The surface this binder covers is the side of a helix and a neighbouring strand, where charged and polar side chains surround a few hydrophobic ones. It belongs to a Nitrospira protein containing a transcriptional coactivator p15 (PC4) C-terminal domain.

Target sequence: MAPQDKKPKPVTTLRCSGIKASIWKNEGMNGPFYNVTVTRSYKGQDGVWKNSESFGLADLEALLVVAQQAKLWVTERSER

The binder is an antibody Fv, with heavy (HC) and light (LC) chains each numbered sequentially.

Starting design: VH: QVQLQESGPGLVKPSETLSLTCTVSGFDEDDSYYHWVRQAPGKGLEWLGVILDSGNTVYNTPFTSRLTISVDTSKNQFSLKLSSVTAADTAVYYCARRDIDFNIHWGQGTLVTVSS VL: EIVLTQSPDFQSVTPKEKVTITCRASQSVDYSLHWYQQKPDQSPKLLIKHGSYRASGIPSRFSGSGSGTDFTLTINSLEAEDAATYYCQQYLNLRWTFGQGTKLEIK

Predicted starting complex, target first:
Amino acid sequence: MAPQDKKPKPVTTLRCSGIKASIWKNEGMNGPFYNVTVTRSYKGQDGVWKNSESFGLADLEALLVVAQQAKLWVTERSER
Amino acid sequence: QVQLQESGPGLVKPSETLSLTCTVSGFDEDDSYYHWVRQAPGKGLEWLGVILDSGNTVYNTPFTSRLTISVDTSKNQFSLKLSSVTAADTAVYYCARRDIDFNIHWGQGTLVTVSS
Amino acid sequence: EIVLTQSPDFQSVTPKEKVTITCRASQSVDYSLHWYQQKPDQSPKLLIKHGSYRASGIPSRFSGSGSGTDFTLTINSLEAEDAATYYCQQYLNLRWTFGQGTKLEIK
Repeated sequence: MAPQDKKPKPVTTLRCSGIKASIWKNEGMNGPFYNVTVTRSYKGQDGVWKNSESFGLADLEALLVVAQQAKLWVTERSER
Repeated sequence: QVQLQESGPGLVKPSETLSLTCTVSGFDEDDSYYHWVRQAPGKGLEWLGVILDSGNTVYNTPFTSRLTISVDTSKNQFSLKLSSVTAADTAVYYCARRDIDFNIHWGQGTLVTVSS
Repeated sequence: EIVLTQSPDFQSVTPKEKVTITCRASQSVDYSLHWYQQKPDQSPKLLIKHGSYRASGIPSRFSGSGSGTDFTLTINSLEAEDAATYYCQQYLNLRWTFGQGTKLEIK
């Protein structure tokens, strides 16, 4: 799809265990701002890596860690 | 494999400026945080400060009047200058790099002795 | 400033024993805590990230737990090579602080 071909890549990616936070820079009316997307990566039965937006109990602690890392990253870039 | 190497004089006279350089190799991306940490003989680790790729710095409070950290991206180097040194500044000085996955890569350390 | 206090300061241990080292933060650091091992004349070596995640290449006998203000490093079945000084370090913000260190000796 044409929109997929023009989508910017994340400015950085943070990881804890199998949990990944991608950080995206966007342009707003009041200057740039950042959004974070979080996925869980896992290896399927076929040996292929896949992404999911659902998290089991075992993944929730890593989700908290990665969210905190992303918050730190954004905070550092939002201040001078 | 990321490698860091401290360099600079091992002996500095009191009241003069301690100056060290860290050369970094084997890394491939931005979003690096470059730290200086020191360890006085027989003592614990003491954080001195950090410089970001942007050039922004944060210094540990006791050192704000004496410490300058700078980066030269064209040489993959970052530097430490600590002015007005005393014997209390005698320590092993480490440079360290934090990557985006919060791995910390340490240099081997260099002993700086402050003595007449 | 966030102060990290380790306990004990020193411990003499026989091989194969279980060792527990604690780190208490003066205020919550959430999960922003690392553990390091430092042997004489060497730089610190990262053991545990984020309170509980072993760094690459670290043996499974090392484990970490805790969040907020109370963290624990555990060495199950101590090996002779584990004689070292251990430090906790917080990174809740750009300013790092370290615990005072815990020295382990092998009897």

All structures and binding outcomes here are computed; nothing has been measured. Each mutant is built on and compared with the best design so far, called the reference.

## Mutant 1: HC 31 and 102

HC D31I/F102N replaces an acid in CDR-H1 and an aromatic in CDR-H3. Their original contacts are unknown, because the starting design cannot be placed reliably on the target. The mutant is predicted to stick worse than the reference and is dropped. Its own placement is also uncertain, so contacts cannot explain why.

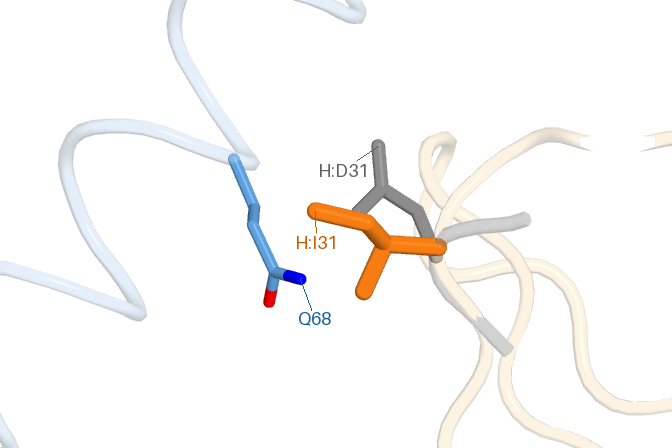
HC D31I near target Gln68, with the old binder overlaid on the new pose; old side chains are gray, new ones orange and target residues blue. Dashes in these pictures mark polar contacts in a single prediction; only those that persist from model to model count as bonds in the text.

## Mutant 2: HC 33 and CDR-L1

HC Y33L with LC D30I/Y31R/S32A removes two tyrosines and makes CDR-L1 more positive, again at positions with unknown partners. Its predicted binding underperforms the reference. No dependable pose emerges, and no single replacement can be blamed.

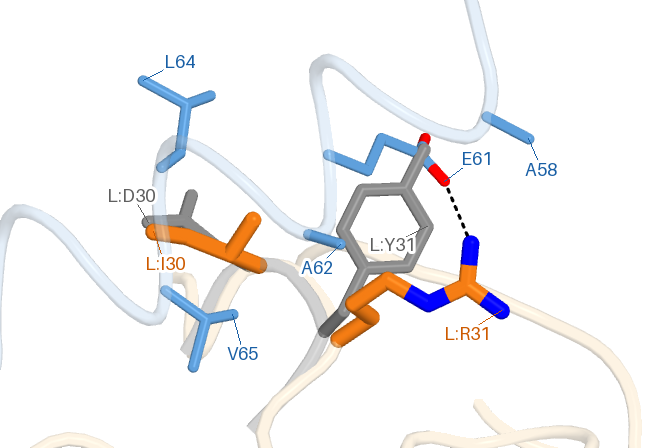
LC D30I/Y31R near target Ala58, Glu61, Ala62, Leu64 and Val65, with the old binder overlaid on the new pose.

## Mutant 3: LC 53 and 93

LC Y53K/N93V puts a positive charge in CDR-L2 and a hydrophobic branch in CDR-L3. The computed verdict is detrimental. Neither old nor new contacts can be trusted, so the cause stays open.

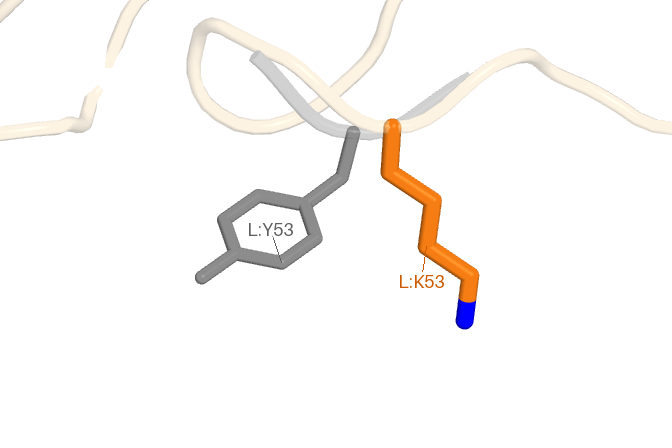
LC Y53K, with the old binder overlaid on the new pose and no target residue close enough to draw.

## Mutant 4: HC 100 and LC 31

HC I100M with LC Y31V brings a flexible side chain into CDR-H3 and a smaller one into CDR-L1. Judged against the reference, the pair confers diminished predicted binding. The complex remains too uncertain to suggest a reason.

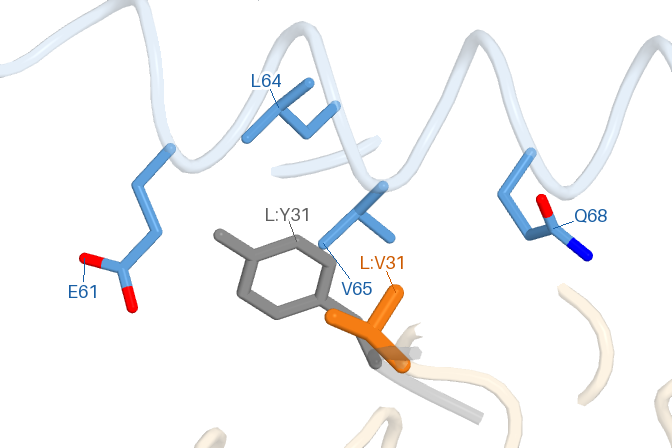
LC Y31V beside target Glu61, Leu64, Val65 and Gln68.

## Mutant 5: HC 56 and 102

HC N56P/F102Y constrains the CDR-H2 backbone and adds a hydroxyl to a CDR-H3 ring. As modelled, this binder is likely looser than the reference. Neither has a settled position from which to read contacts.

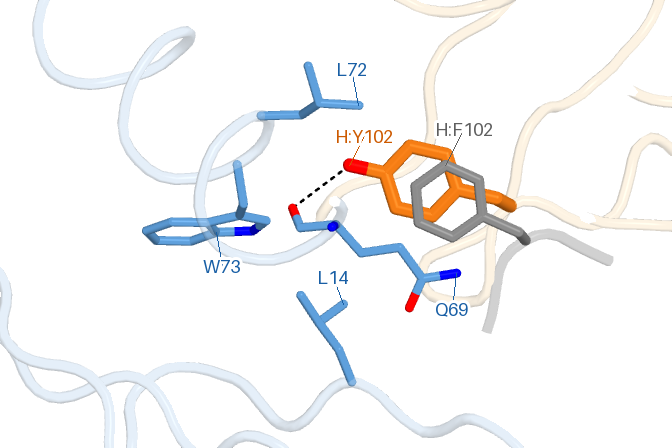
HC F102Y among target Leu14, Gln69, Leu72 and Trp73.

## Mutant 6: Four loops at once

HC D31F/I100V with LC S32M/Y91D removes an acid from CDR-H1, adds one to CDR-L3 and resizes two other side chains. The mutant is expected to stick less well than the reference. With its pose unresolved, the loss has no structural explanation.

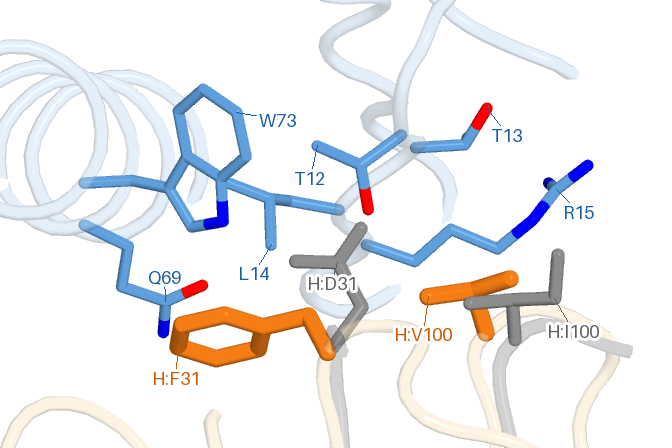
HC D31F/I100V near target Thr12, Thr13, Leu14, Arg15, Gln69 and Trp73, with the old binder overlaid on the new pose.

## Mutant 7: HC 33 and the LC loops

HC Y33R with LC S32E/S52M/L92V introduces opposite charges, enlarges two serines and shortens a leucine. Its computed binding falls short of the reference, again without interpretable contacts. The starting design remains the reference.

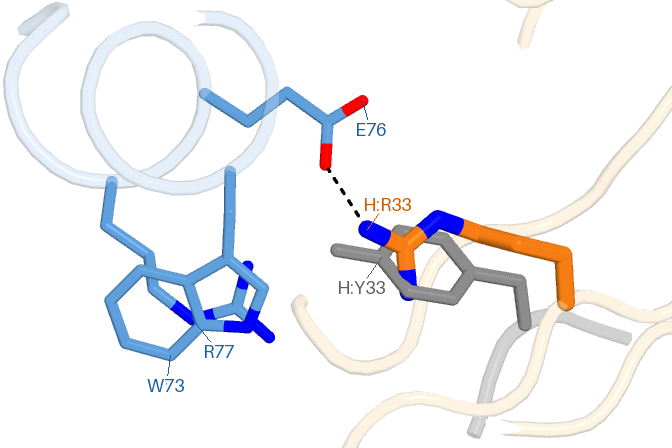
HC Y33R beside target Trp73, Glu76 and Arg77.

## Mutant 8: LC 30 and 32

LC D30L/S32A makes two CDR-L1 residues of unknown contacts nonpolar. The predicted verdict is beneficial, and this becomes the reference.

The binder now has a credible pose: LC Leu30 rests against target Gln68, which also hydrogen-bonds to the LC Ala32 backbone. Shedding polar groups may let this loop approach the helix with less water to strip away. LC S32A also appears in mutant 2, a reminder that a combination's outcome says little about any one member.

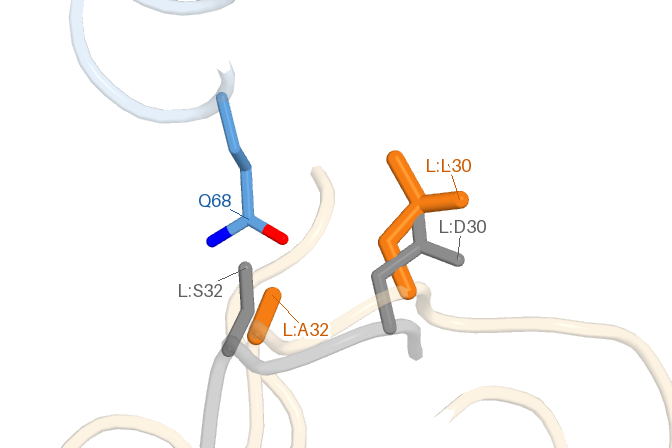
LC D30L/S32A beside target Gln68.

## Mutant 9: HC 33 and LC 31

The replacements are HC Y33R and LC Y31N. HC Tyr33 lies against target Glu76 and hydrogen-bonds to Arg77. LC Tyr31 covers target Glu61, Leu64 and Val65, while its backbone bonds to Gln68.

Against the reference, the pair confers greatly diminished predicted binding, and the pose becomes unreliable again. Arginine may be repelled by target Arg77, and asparagine may cover the hydrophobic patch poorly.

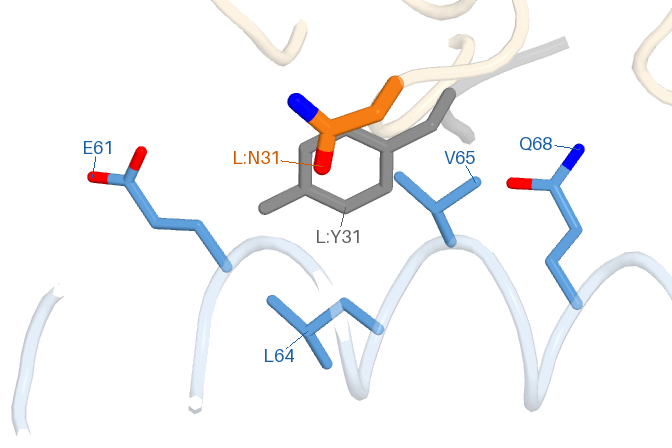
LC Y31N beside target Glu61, Leu64, Val65 and Gln68.

## Mutant 10: HC 56 and LC 92

HC N56K with LC L92Y replaces an asparagine that has no consistent partner and a leucine that only grazes target Leu72. The prediction is a binder likely tighter than the reference, so both are kept.

HC Lys56 hydrogen-bonds to the backbone of target Glu79, while LC Tyr92 merely brushes target Lys71 and Leu72. Elsewhere, HC Asp101 settles against target Arg15. Lysine plausibly suits the helix's C-terminal end, with its exposed carbonyls and nearby acids, though its effect is not isolated.

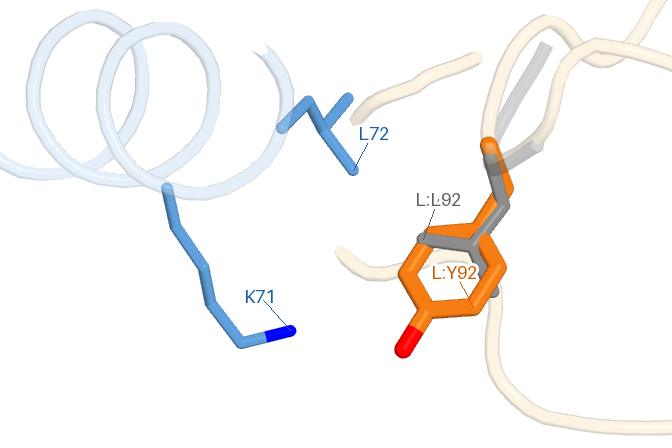
LC L92Y near target Lys71 and Leu72.

## Mutant 11: Two replacements per chain

This mutant combines HC V58F/I100P with LC Y31L/L94S. HC Val58 has no lasting contact, and HC Ile100 lies on target Thr12 and Leu14. LC Tyr31 meets target Glu61, Leu64, Val65 and Gln68, while LC Leu94 touches target Glu76. The mutant is predicted to stick better than the reference, and all four replacements carry forward.

The binder shifts. HC Phe58 leans on target Glu76, to which LC Ser94 hydrogen-bonds. HC Pro100 makes a backbone-to-backbone hydrogen bond with target Arg15, and LC Leu31 covers target Glu61 and Val65. HC Asp31 gains packing and a hydrogen bond with target Thr12, and HC Lys56 bonds to the target Glu76 backbone.

In exchange, HC Arg98 loses its salt bridge to target Glu76, HC Asp101 its bond to the target Arg15 backbone, and HC Phe102 its contact with target Leu72. Proline may brace CDR-H3 against the strand, and serine may suit a carboxylate better than leucine does, but the credit belongs to the set.

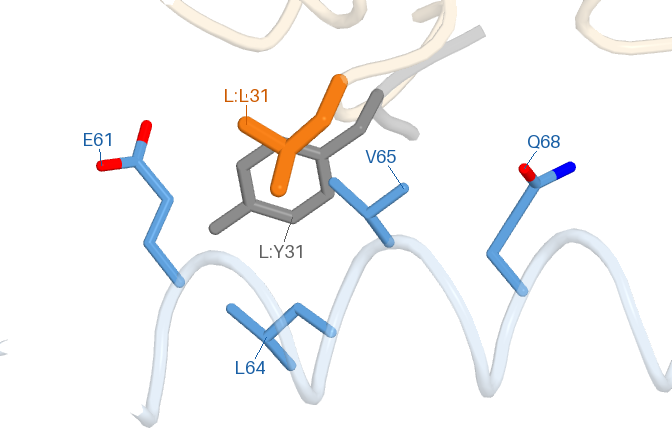
LC Y31L beside target Glu61, Leu64, Val65 and Gln68.

## Mutant 12: HC 33 and 56

HC Y33F/K56D removes a hydroxyl and reverses a charge. HC Tyr33 sits against target Trp73 and Glu76, hydrogen-bonding to Glu76 and Arg77; HC Lys56 bonds to the target Glu76 backbone.

Predicted binding underperforms the reference by a wide margin, and no trustworthy pose survives. Phenylalanine cannot make tyrosine's hydrogen bonds, and aspartate probably repels the acidic helix end. Either could be responsible.

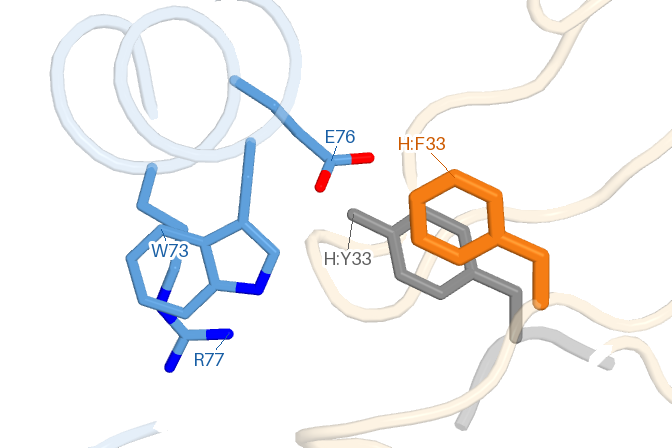
HC Y33F beside target Trp73, Glu76 and Arg77.

## Mutant 13: LC 30 and 91

LC L30K/Y91R puts positive charges where leucine contacts target Gln68 and tyrosine contacts target Gln69. The computed verdict is beneficial, giving a new reference.

LC Lys30 still rests on target Gln68, LC Arg91 only skims target Gln69 and Leu72, and LC Tyr92 loses a backbone hydrogen bond to target Gln68. These contacts do not explain the gain, although longer-range attraction to the helix's glutamates might contribute.

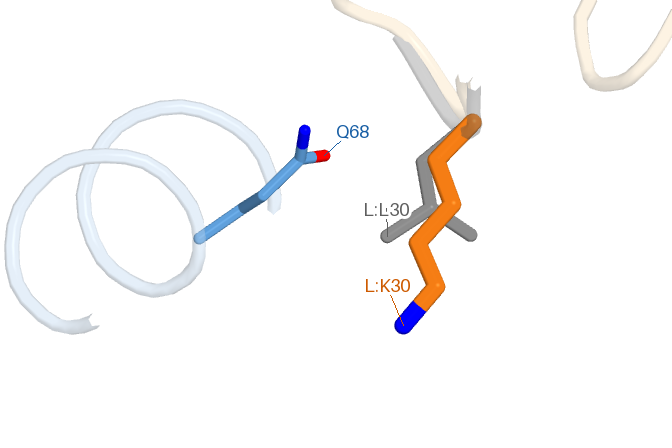
LC L30K beside target Gln68.

## Mutant 14: HC 33 and 52

HC Y33E/L52W replaces the tyrosine bonded to target Glu76 and Arg77, and a leucine lying against that arginine. Compared with the reference, the pair confers much weaker predicted binding.

HC Glu33 sits close to the like-charged target Glu76. HC Trp52 contacts target Glu76 and Arg77, while HC Phe58 loses its hold on that glutamate. Repulsion is a likely cause, perhaps compounded by tryptophan's bulk.

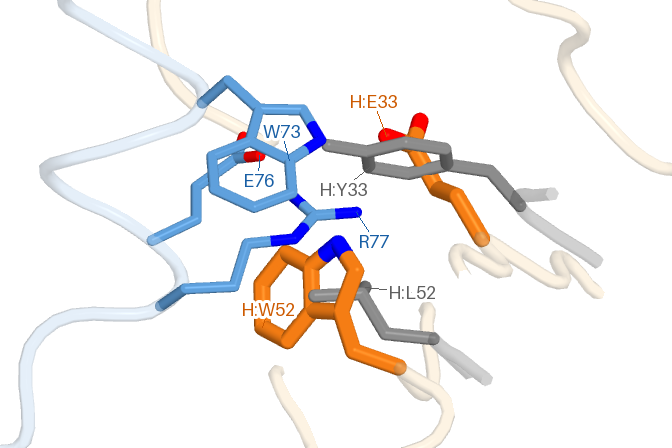
HC Y33E/L52W beside target Trp73, Glu76 and Arg77.

## Mutant 15: HC 56 and LC 31

HC K56Q with LC L31I changes the lysine bonded to the backbones of target Glu76 and Glu79, and the leucine covering target Glu61 and Val65. As modelled, the binder is likely far looser than the reference.

HC Gln56 keeps only the bond to target Glu76, LC Ile31 now covers target Leu64 and Val65, and HC Asp101 loses a salt bridge to target Arg15. The missing positive charge may matter, as may isoleucine's branching close to the backbone.

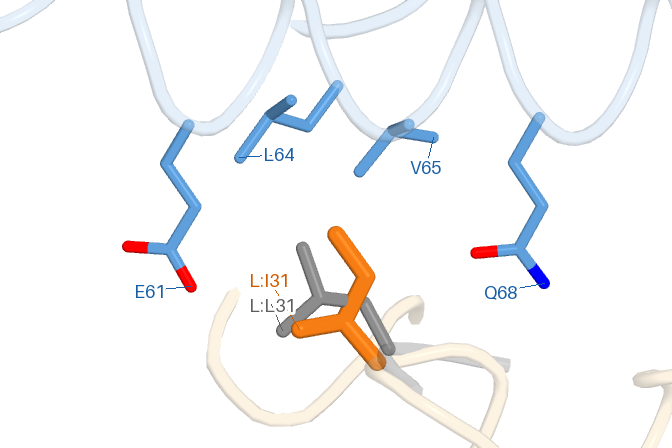
LC L31I beside target Glu61, Leu64, Val65 and Gln68.

## Mutant 16: HC 56 and 58

HC K56R/F58Y alters the same backbone-binding lysine and the phenylalanine resting on target Glu76. The mutant is predicted to stick about as well as the reference, which stays.

HC Arg56 preserves the backbone bonds and adds packing and a salt bridge with target Glu79. HC Tyr58 still touches target Glu76 and hydrogen-bonds to Glu79. The added polar contacts may only repay the cost of displacing water.

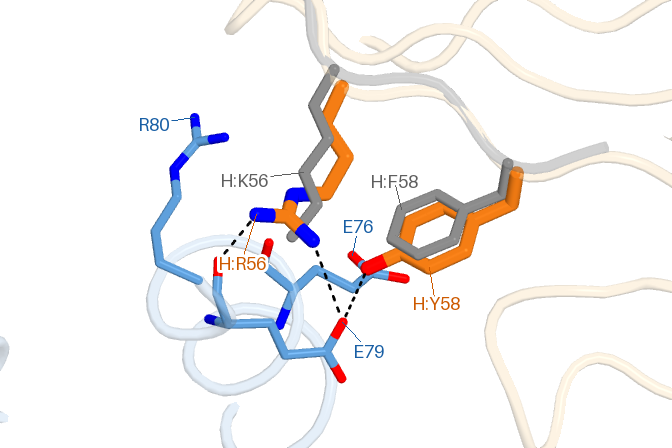
HC K56R/F58Y near target Glu76, Glu79 and Arg80.

## The final design

Mutant 13 is the best overall, carrying HC N56K/V58F/I100P and LC D30K/Y31L/S32A/Y91R/L92Y/L94S. Its interface is confidently modelled, and its predicted binding is far better than the starting design's.

Final sequence: VH: QVQLQESGPGLVKPSETLSLTCTVSGFDEDDSYYHWVRQAPGKGLEWLGVILDSGKTFYNTPFTSRLTISVDTSKNQFSLKLSSVTAADTAVYYCARRDPDFNIHWGQGTLVTVSS VL: EIVLTQSPDFQSVTPKEKVTITCRASQSVKLALHWYQQKPDQSPKLLIKHGSYRASGIPSRFSGSGSGTDFTLTINSLEAEDAATYYCQQRYNSRWTFGQGTKLEIK

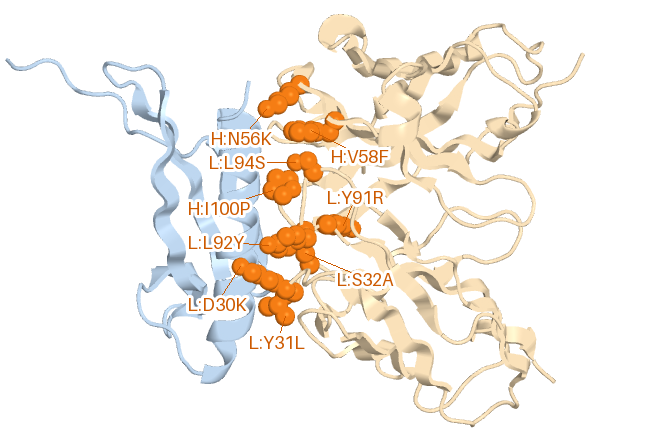
The final complex, with the target pale blue, the binder pale orange and side chains that differ from the start as orange spheres.

## What this target wants

Every mutant combines replacements, so preferences at single positions are inferences. Around target Glu76, Arg77 and Glu79, the predictions favor a hydrogen-bonding tyrosine at HC 33 and a long positive side chain at HC 56. These are supported by leucine at HC 52, an aromatic at HC 58 and a small hydrogen-bond donor at LC 94.

Along the strand, they favor HC Pro100 and Phe102 against target Leu14 and Arg15, with HC Asp101 pairing with that arginine. Another acid, HC Asp31, links target Thr12, Trp73 and Arg77.

Toward the helix's start, they favor LC Leu31 over target Glu61 and Val65, and a long, non-acidic side chain at LC 30 against target Gln68, which LC Tyr92 also contacts. LC Ala32 and Arg91 accompany these. LC His50 and Tyr53 lay rings across strand and helix, while LC Ser52 and Tyr53 hydrogen-bond to target Glu61.

The predictions argue against replacing HC Tyr33, removing the positive charge at HC 56, or placing acids beside target Glu76 and Glu79. Even conservative replacements such as HC Y33F and LC L31I deserve caution, since each accompanies a large predicted loss.